Nanobody variants against a putative modified peptide from Xanthomonadaceae

The nanobody covers a mostly helical surface of a putative modified peptide from Xanthomonadaceae, where small hydrophobic side chains lie among charged ones, bordered by a loop of glycine and proline. All structures and binding effects here are computed, not measured, and may be mistaken.

Target: MSSPSHAPLPTDIADRLLELLSTDDAFRQVFQKNPTAALSELGYEPARIQLESQDGPPGQGSAFYCMTSQQLASKEEIIQARKELAGHLAATGNHHVVFCFEAGKIASRVSRK

Starting nanobody: EVQLVESGGGLVQPGGSLRLSCAASGRTSNIYSMGWFRQAPGKGRELVASIFSRTGNTYYPDSVEGRFTISRDNAKRMVYLQMNSLRAEDTAVYYCAAGVLTEDGSLKRYWGQGTQVTVSS

In silico complex, binder last:
Amino acid sequence: MSSPSHAPLPTDIADRLLELLSTDDAFRQVFQKNPTAALSELGYEPARIQLESQDGPPGQGSAFYCMTSQQLASKEEIIQARKELAGHLAATGNHHVVFCFEAGKIASRVSRK
Amino acid sequence: EVQLVESGGGLVQPGGSLRLSCAASGRTSNIYSMGWFRQAPGKGRELVASIFSRTGNTYYPDSVEGRFTISRDNAKRMVYLQMNSLRAEDTAVYYCAAGVLTEDGSLKRYWGQGTQVTVSS
């Protein structure tokens, strides 16, 4: 089974995502439950299409599985790593699953690849 | 657990307008989004408008943008689709849909029975 992947996020979508993850508690709750749903709410059409075809909870078949977390990183951790996260989210070739929003793990997972 | 009832379909001339209504009942507190889909004869069901419950943000595909407007009245649990500048290719059964985001993160969808819109000279 191949690793899940996604197209790189446009920089404006990545910036809006990171802004809301660092400021908006209600958005963070949606994102924690289902990153595809949160991206759809931002108007990112590939996420909307994926969400419409998705059965069950987000899993390794989801295009945005790498954004899931068991514990979503704090607003402070996301703020501190915002530039690295934005680069990671926009990067081409995310072929390995990297749970870049896991609490306590952002720096190790997005810095230096 | 969510029931949706559409109304407002009918026959209209090209260039005309129609307004569809969708009443939601049941367990509506967990609705993540509401939307309108359509299905033309021999084709699959396609999304034509959606509105997110938390923000009120809307989405339209290119085929209807500028002509269709989704709106809501949260107090009445109503969602509307204003359709302007109708074309023959807009002829379809229109379905109201609700998406509920469950605790495990899955999206559960509920559908109305559909209302026919026919655009013909």
């Amino acid at each position: 089974m191949s690793s899940p992947s996604h197209a790189p996020l446009p920089t404006d979508i990545a910036d809006r995502l990171l802004e809301l993850l660092s400021t908006d508690d209600a958005f963070r709750q949606v994102f924690q439950k289902n990153p595809t749903a949160a991206l759809s709410e931002l108007g990112y059409e590939p996420a909307r299409i994926q969400l419409e075809s998705q059965d069950g909870p987000p899993g390794q078949g989801s295009a945005f599985y790498c954004m899931t977390s068991q514990q979503l990183a704090s607003k402070e951790e996301i703020i501190q790593a915002r530039k690295e996260l934005a680069g990671h989210l926009a990067a081409t070739g995310n072929h390995h699953v990297v749970f870049c929003f896991e609490a306590g793990k952002i720096a190790s997972r997005v810095s230096r690849k | 657990e969510v029931q949706l009832v559409e109304s407002g379909g009918g026959l209209v001339q090209p260039g005309g307008s129609l307004r569809l209504s969708c009443a939601a009942s049941g367990r509506t507190s967990n609705i993540y989004s509401m939307g309108w889909f359509r299905q033309a004869p021999g084709k699959g069901r396609e999304l034509v408008a959606s509105i997110f419950s938390r923000t009120g943000n809307t989405y339209y595909p290119d085929s209807v943008e500028g002509r269709f407007t989704i709106s809501r009245d949260n107090a009445k649990r109503m969602v509307y689709l204003q359709m302007n500048s109708l074309r023959a290719e807009d002829t379809a059964v229109y379905y109201c849909a609700a998406g509920v985001l469950t605790e495990d993160g899955s999206l559960k969808r509920y559908w109305g029975q559909g209302t026919q819109v026919t655009v013909s000279s």

Numbering runs sequentially along each chain, without an antibody scheme. Each variant makes one change to the template, the best design so far, and is compared with it. Changed residues are the binder's, and the residues they touch are the target's.

The starting design is the initial template. L101→Y enlarges a CDR3 leucine that rests against the target's K33, N34 and A37. The change is predicted to diminish binding greatly. No reliable pose emerges, perhaps because the ring is too bulky for this spot.

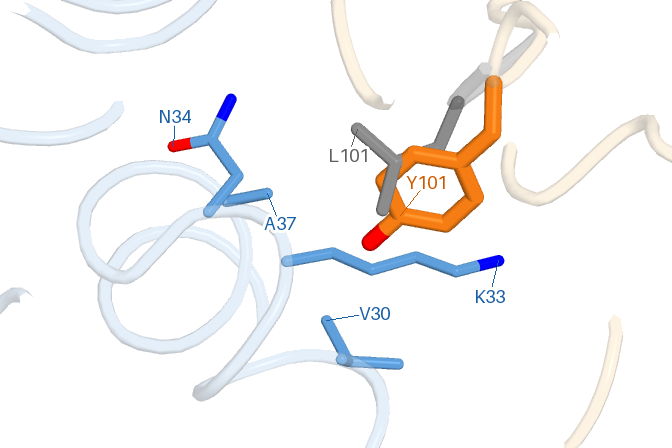
L101→Y laid onto the template's pose near target V30, K33, N34 and A37, with the old side chain gray, the new one orange and target residues blue. Only one of the repeated predictions is pictured each time, with dashes for its possible hydrogen bonds; some don't hold up in repeat predictions, and the text doesn't count them.

R109→H replaces a CDR3 arginine that lies against E52 and hydrogen-bonds to the backbone of L51 and E52. Predicted binding stays about level. Histidine makes no lasting contact, so the arginine's bonds appear dispensable.

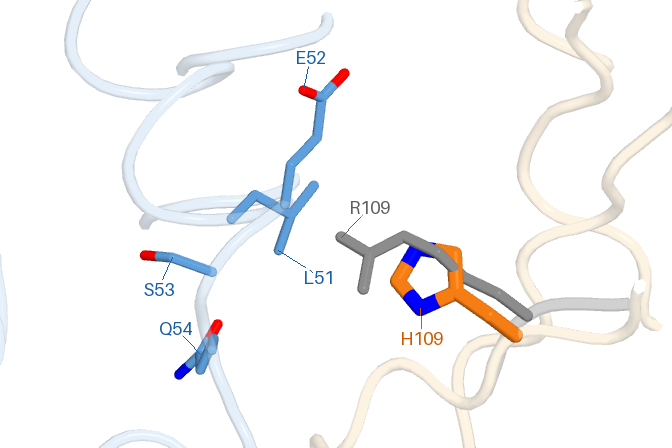
R109→H beside target L51, E52, S53 and Q54.

In CDR2, T55→V swaps a hydroxyl for a methyl on a residue that only grazes E41. Little difference in binding is predicted. Valine settles against E41 and the binder's N57 gains a hydrogen bond to that residue's backbone, with no evident benefit.

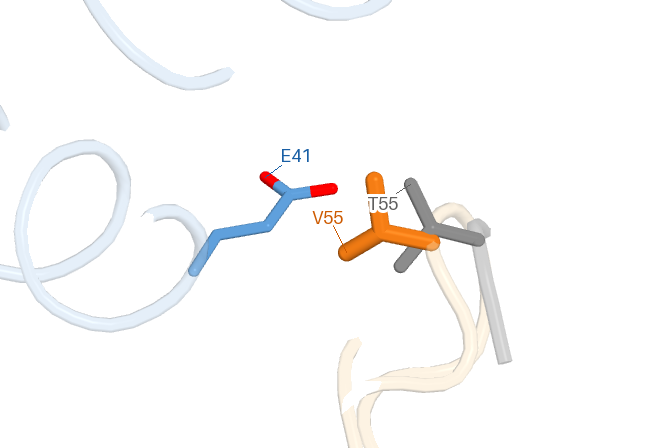
T55→V beside target E41.

L101→A trims the leucine that meets K33, N34 and A37. This is predicted to diminish binding sharply, and the model finds no dependable pose. With both larger and smaller residues faring badly, leucine's size and shape probably matter.

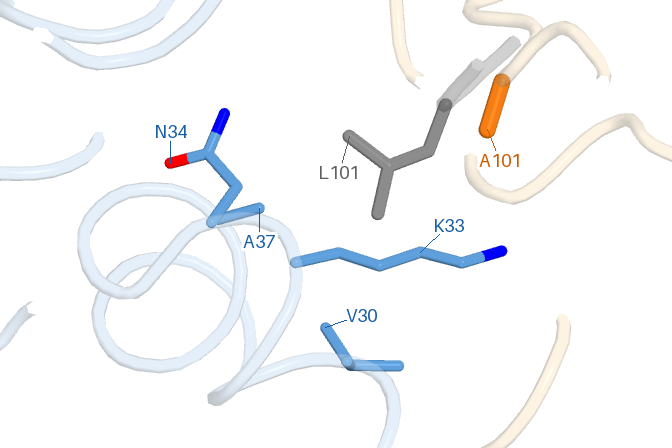
L101→A laid onto the template's pose near target V30, K33, N34 and A37.

G105→S adds a small polar side chain to a CDR3 glycine whose backbone hydrogen-bonds to N34. The result is a large predicted loss of binding, with no trustworthy pose. Glycine can adopt backbone angles that other residues resist, and the loop may rely on this.

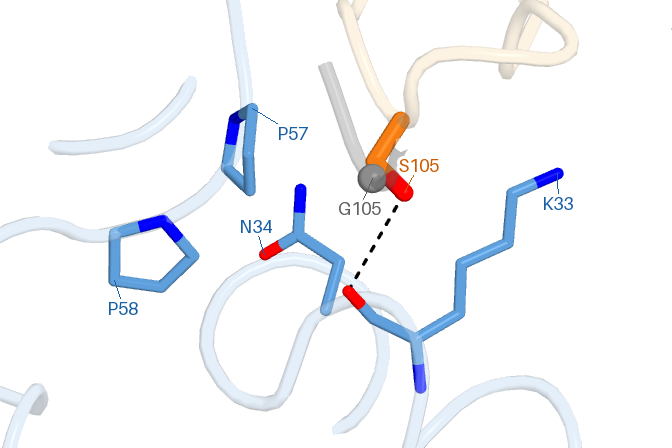
G105→S near target K33, N34, P57 and P58.

G105→D puts an acid at the same N34 contact, near the target's K33. It too is predicted to diminish binding greatly. The pose is uncertain, and the nearby positive charge seems to offer no rescue.

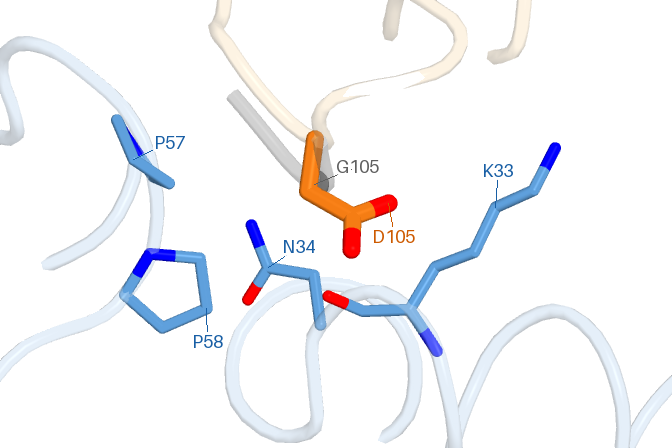
G105→D laid onto the template's pose near target K33, N34, P57 and P58.

G105→A gives the glycine bonded to N34 just a methyl group. Predicted binding again falls steeply, leaving no convincing pose. This points to the loss of glycine itself more than to the polarity of its replacement.

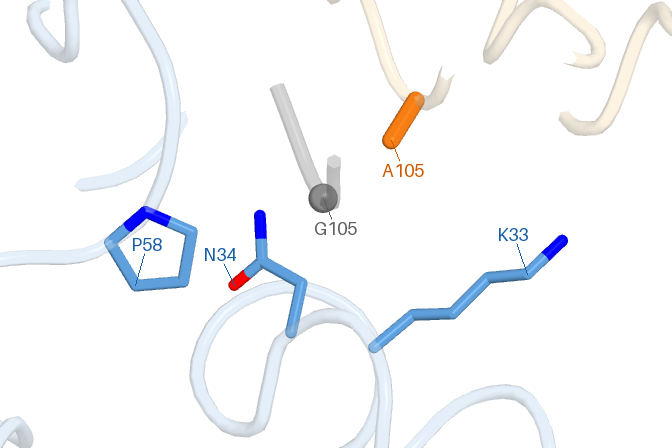
G105→A laid onto the template's pose near target K33, N34 and P58.

Y32→G removes a CDR1 tyrosine that touches A37 and L51 and hydrogen-bonds to the backbone of A37. Binding is predicted to be essentially unchanged. Glycine has no persistent contact, which suggests that tyrosine contributes little on balance.

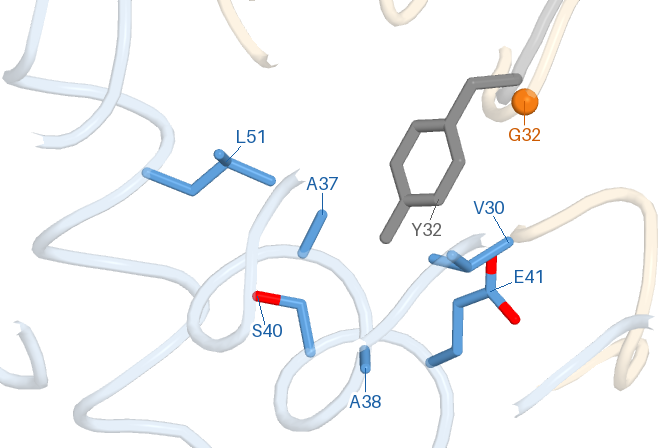
Y32→G near target V30, A37, A38, S40, E41 and L51.

G105→T places a branched side chain on the residue whose backbone meets N34. The model predicts greatly diminished binding and cannot place the nanobody with confidence. Branching next to the backbone restricts its angles, consistent with a loop that prefers glycine.

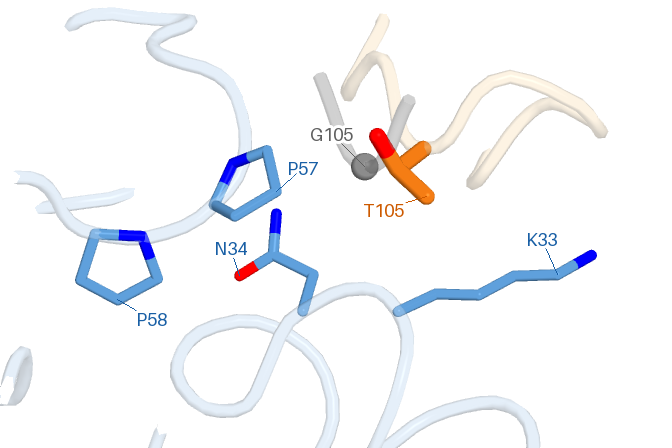
G105→T near target K33, N34, P57 and P58.

R109→L substitutes a hydrophobic residue for the arginine bonded to the backbone of L51 and E52. A severe drop in binding is predicted, and no credible pose remains. Lost bonds cannot explain this, since histidine loses them too. Leucine may suit these polar surroundings poorly or disturb CDR3.

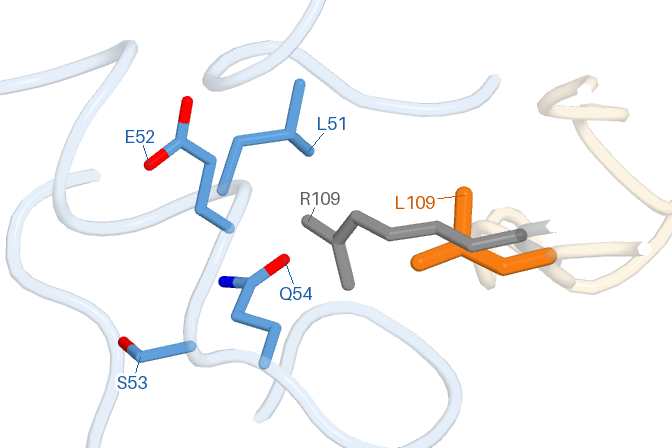
R109→L beside target L51, E52, S53 and Q54.

S106→T adds a methyl to a CDR3 serine lying against G56 and P57. This is predicted to boost binding, and the variant becomes the template. Threonine touches only G56, so added contact is not the explanation. Its branching may steady the loop.

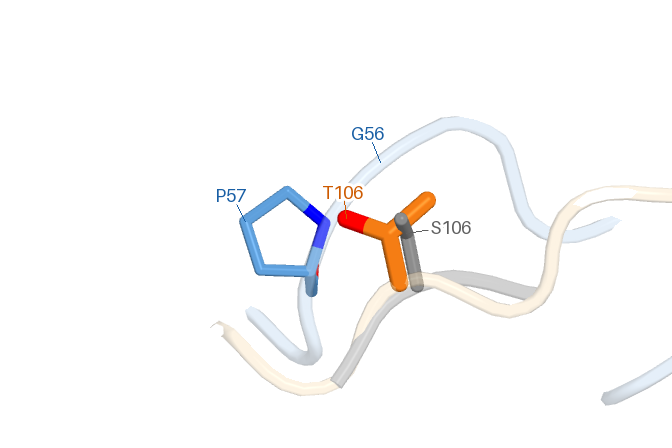
S106→T beside target G56 and P57.

Y32→F takes the hydroxyl off the tyrosine that touches L51 and A37 and bonds to the latter's backbone. The model predicts a boost in binding, so F32 joins T106 in the template. The ring now lies against A37 and E41, and the binder's N57 gains a hydrogen bond to the E41 backbone. Tyrosine is no better than glycine here, so its hydroxyl may hold the ring away from a more useful position.

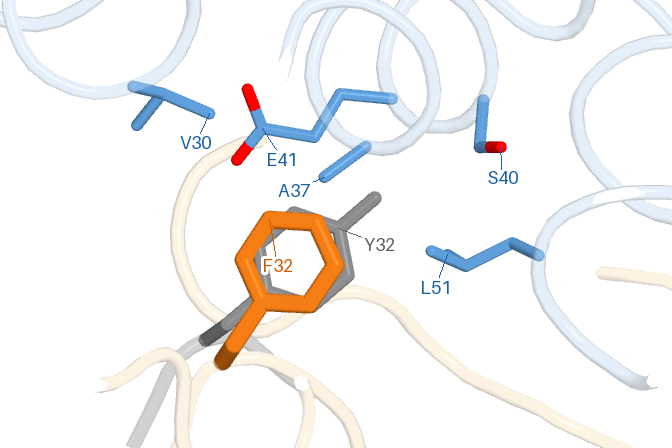
Y32→F near target V30, A37, S40, E41 and L51.

R54→Y replaces a CDR2 arginine that forms salt bridges with D24 and E41 and leans on F27 and E41. The change is predicted to diminish binding. Tyrosine contacts A26, V30 and E41, backbone hydrogen bonds link it and the binder's T55 to E41, and the binder's F32 reaches L51. These gains apparently do not repay the lost charge pairing on this acidic patch.

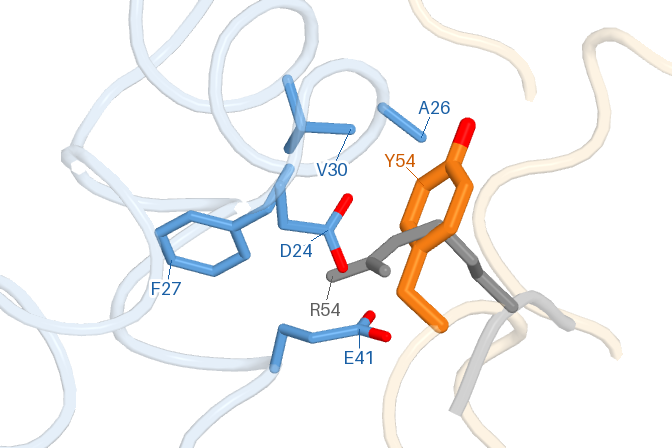
R54→Y among target D24, A26, F27, V30 and E41.

S33→I enlarges a CDR1 serine that has no stable contact with the target. Binding is predicted to get a boost, and I33 enters the template. Isoleucine makes no stable contact either. Elsewhere, the binder's R109 gains a hydrogen bond to the Q54 backbone, while its R54 no longer leans on E41. The effect is probably indirect, perhaps through support of the nanobody's own loops.

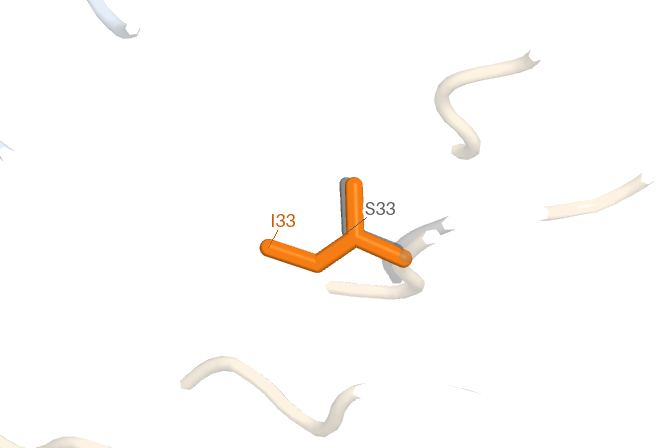
S33→I, with no target residue close enough to be drawn.

G105→Y brings an aromatic ring to the glycine that bonds to N34. It is predicted to diminish binding, though less severely than the smaller substitutions did on the starting template. Tyrosine keeps the backbone bond and spreads over Q29, V30 and K33, but the pose shifts. The binder's R54 and T55 gain contacts with E41, and its L101 takes over from F32 at V30. Meanwhile, its R54 loses the salt bridge to D24, and its Y59 loses a hydrogen bond to R48. The ring's contacts may partly offset the cost of giving up glycine.

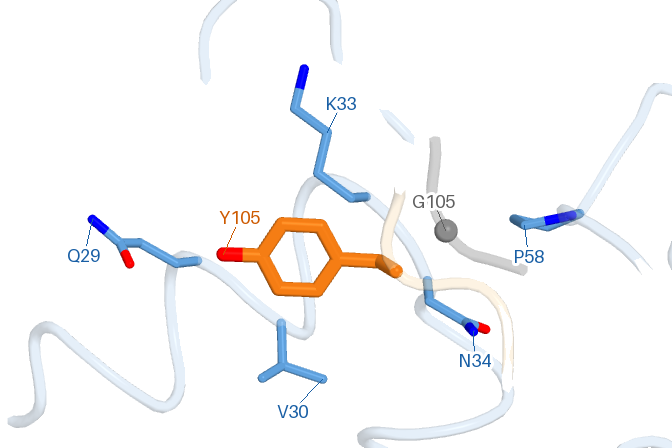
G105→Y near target Q29, V30, K33, N34 and P58.

L101→D introduces a charge at the leucine that now rests on N34 and A37. The prediction is for greatly diminished binding. The nanobody takes a different pose, in which aspartate forms a salt bridge with the target's R109, outside the original site. That site likely needs a fitted hydrophobic side chain.

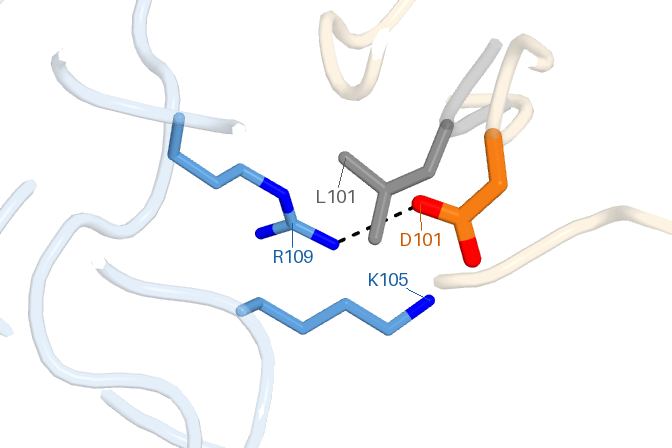
L101→D near target K105 and R109, with the old binder laid onto the new pose.

R109→K shortens the binder's arginine, which now bonds to the backbone of L51 and Q54 and forms a salt bridge with D55. Predicted binding hardly moves, and the template keeps arginine. Lysine lacks the salt bridge but bonds to the backbone of L51, E52 and Q54. The binder's framework L47 picks up R48 and E52, while its D104 leaves P57. These exchanges seem to cancel.

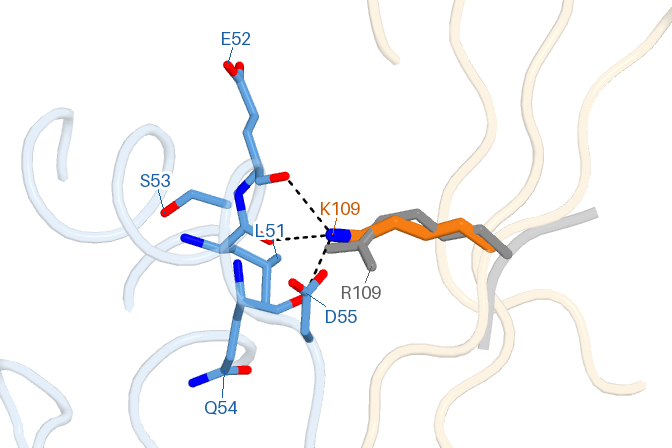
R109→K beside target L51, E52, S53, Q54 and D55.

Y59→N shrinks a CDR2 tyrosine that lies along R48 and hydrogen-bonds to it. No clear effect on binding is predicted, so tyrosine stays. Asparagine still touches R48 without the bond, suggesting that the bond adds little.

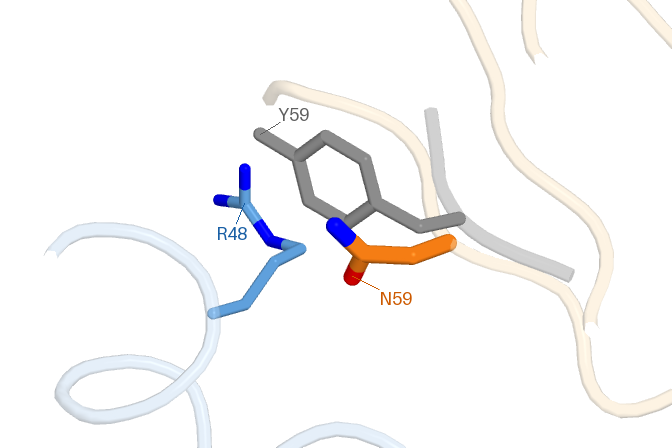
Y59→N beside target R48.

The best design overall carries S106→T, Y32→F and S33→I. Together they are predicted to boost binding greatly over the start, although the modelled interface is only moderately certain.

Final nanobody: EVQLVESGGGLVQPGGSLRLSCAASGRTSNIFIMGWFRQAPGKGRELVASIFSRTGNTYYPDSVEGRFTISRDNAKRMVYLQMNSLRAEDTAVYYCAAGVLTEDGTLKRYWGQGTQVTVSS

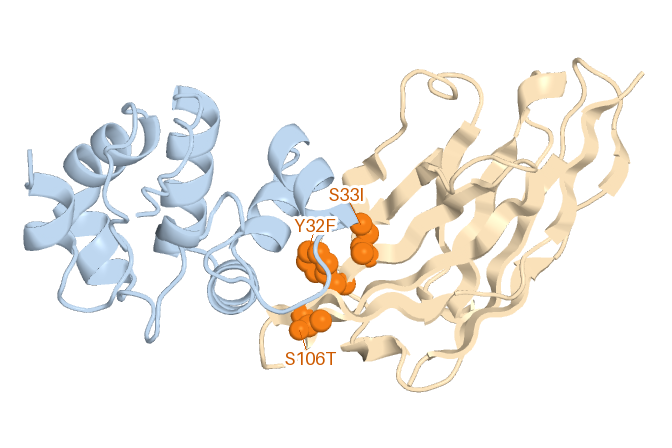
The final complex, with the target pale blue, the binder pale orange and side chains that differ from the start as orange spheres.

The predictions favor a binder built around the target's N34 and A37, with leucine at binder position 101 against both and glycine at 105 bonding to N34 through its backbone. On the neighboring helical surface, they favor phenylalanine at 32 over the target's V30, A37 and E41, and arginine at 54 pairing with its D24 and E41. Threonine at 106, against the target's G56, and isoleucine at 33, which makes no steady contact, are both preferred to serine.

There is more freedom at binder position 55, which accepts threonine or valine, at 59, which accepts tyrosine or asparagine, and at 109, which accepts arginine, lysine or histidine. The predictions argue against leucine at 109, resizing or charging L101, replacing G105, and trading the charge of R54 for an aromatic ring.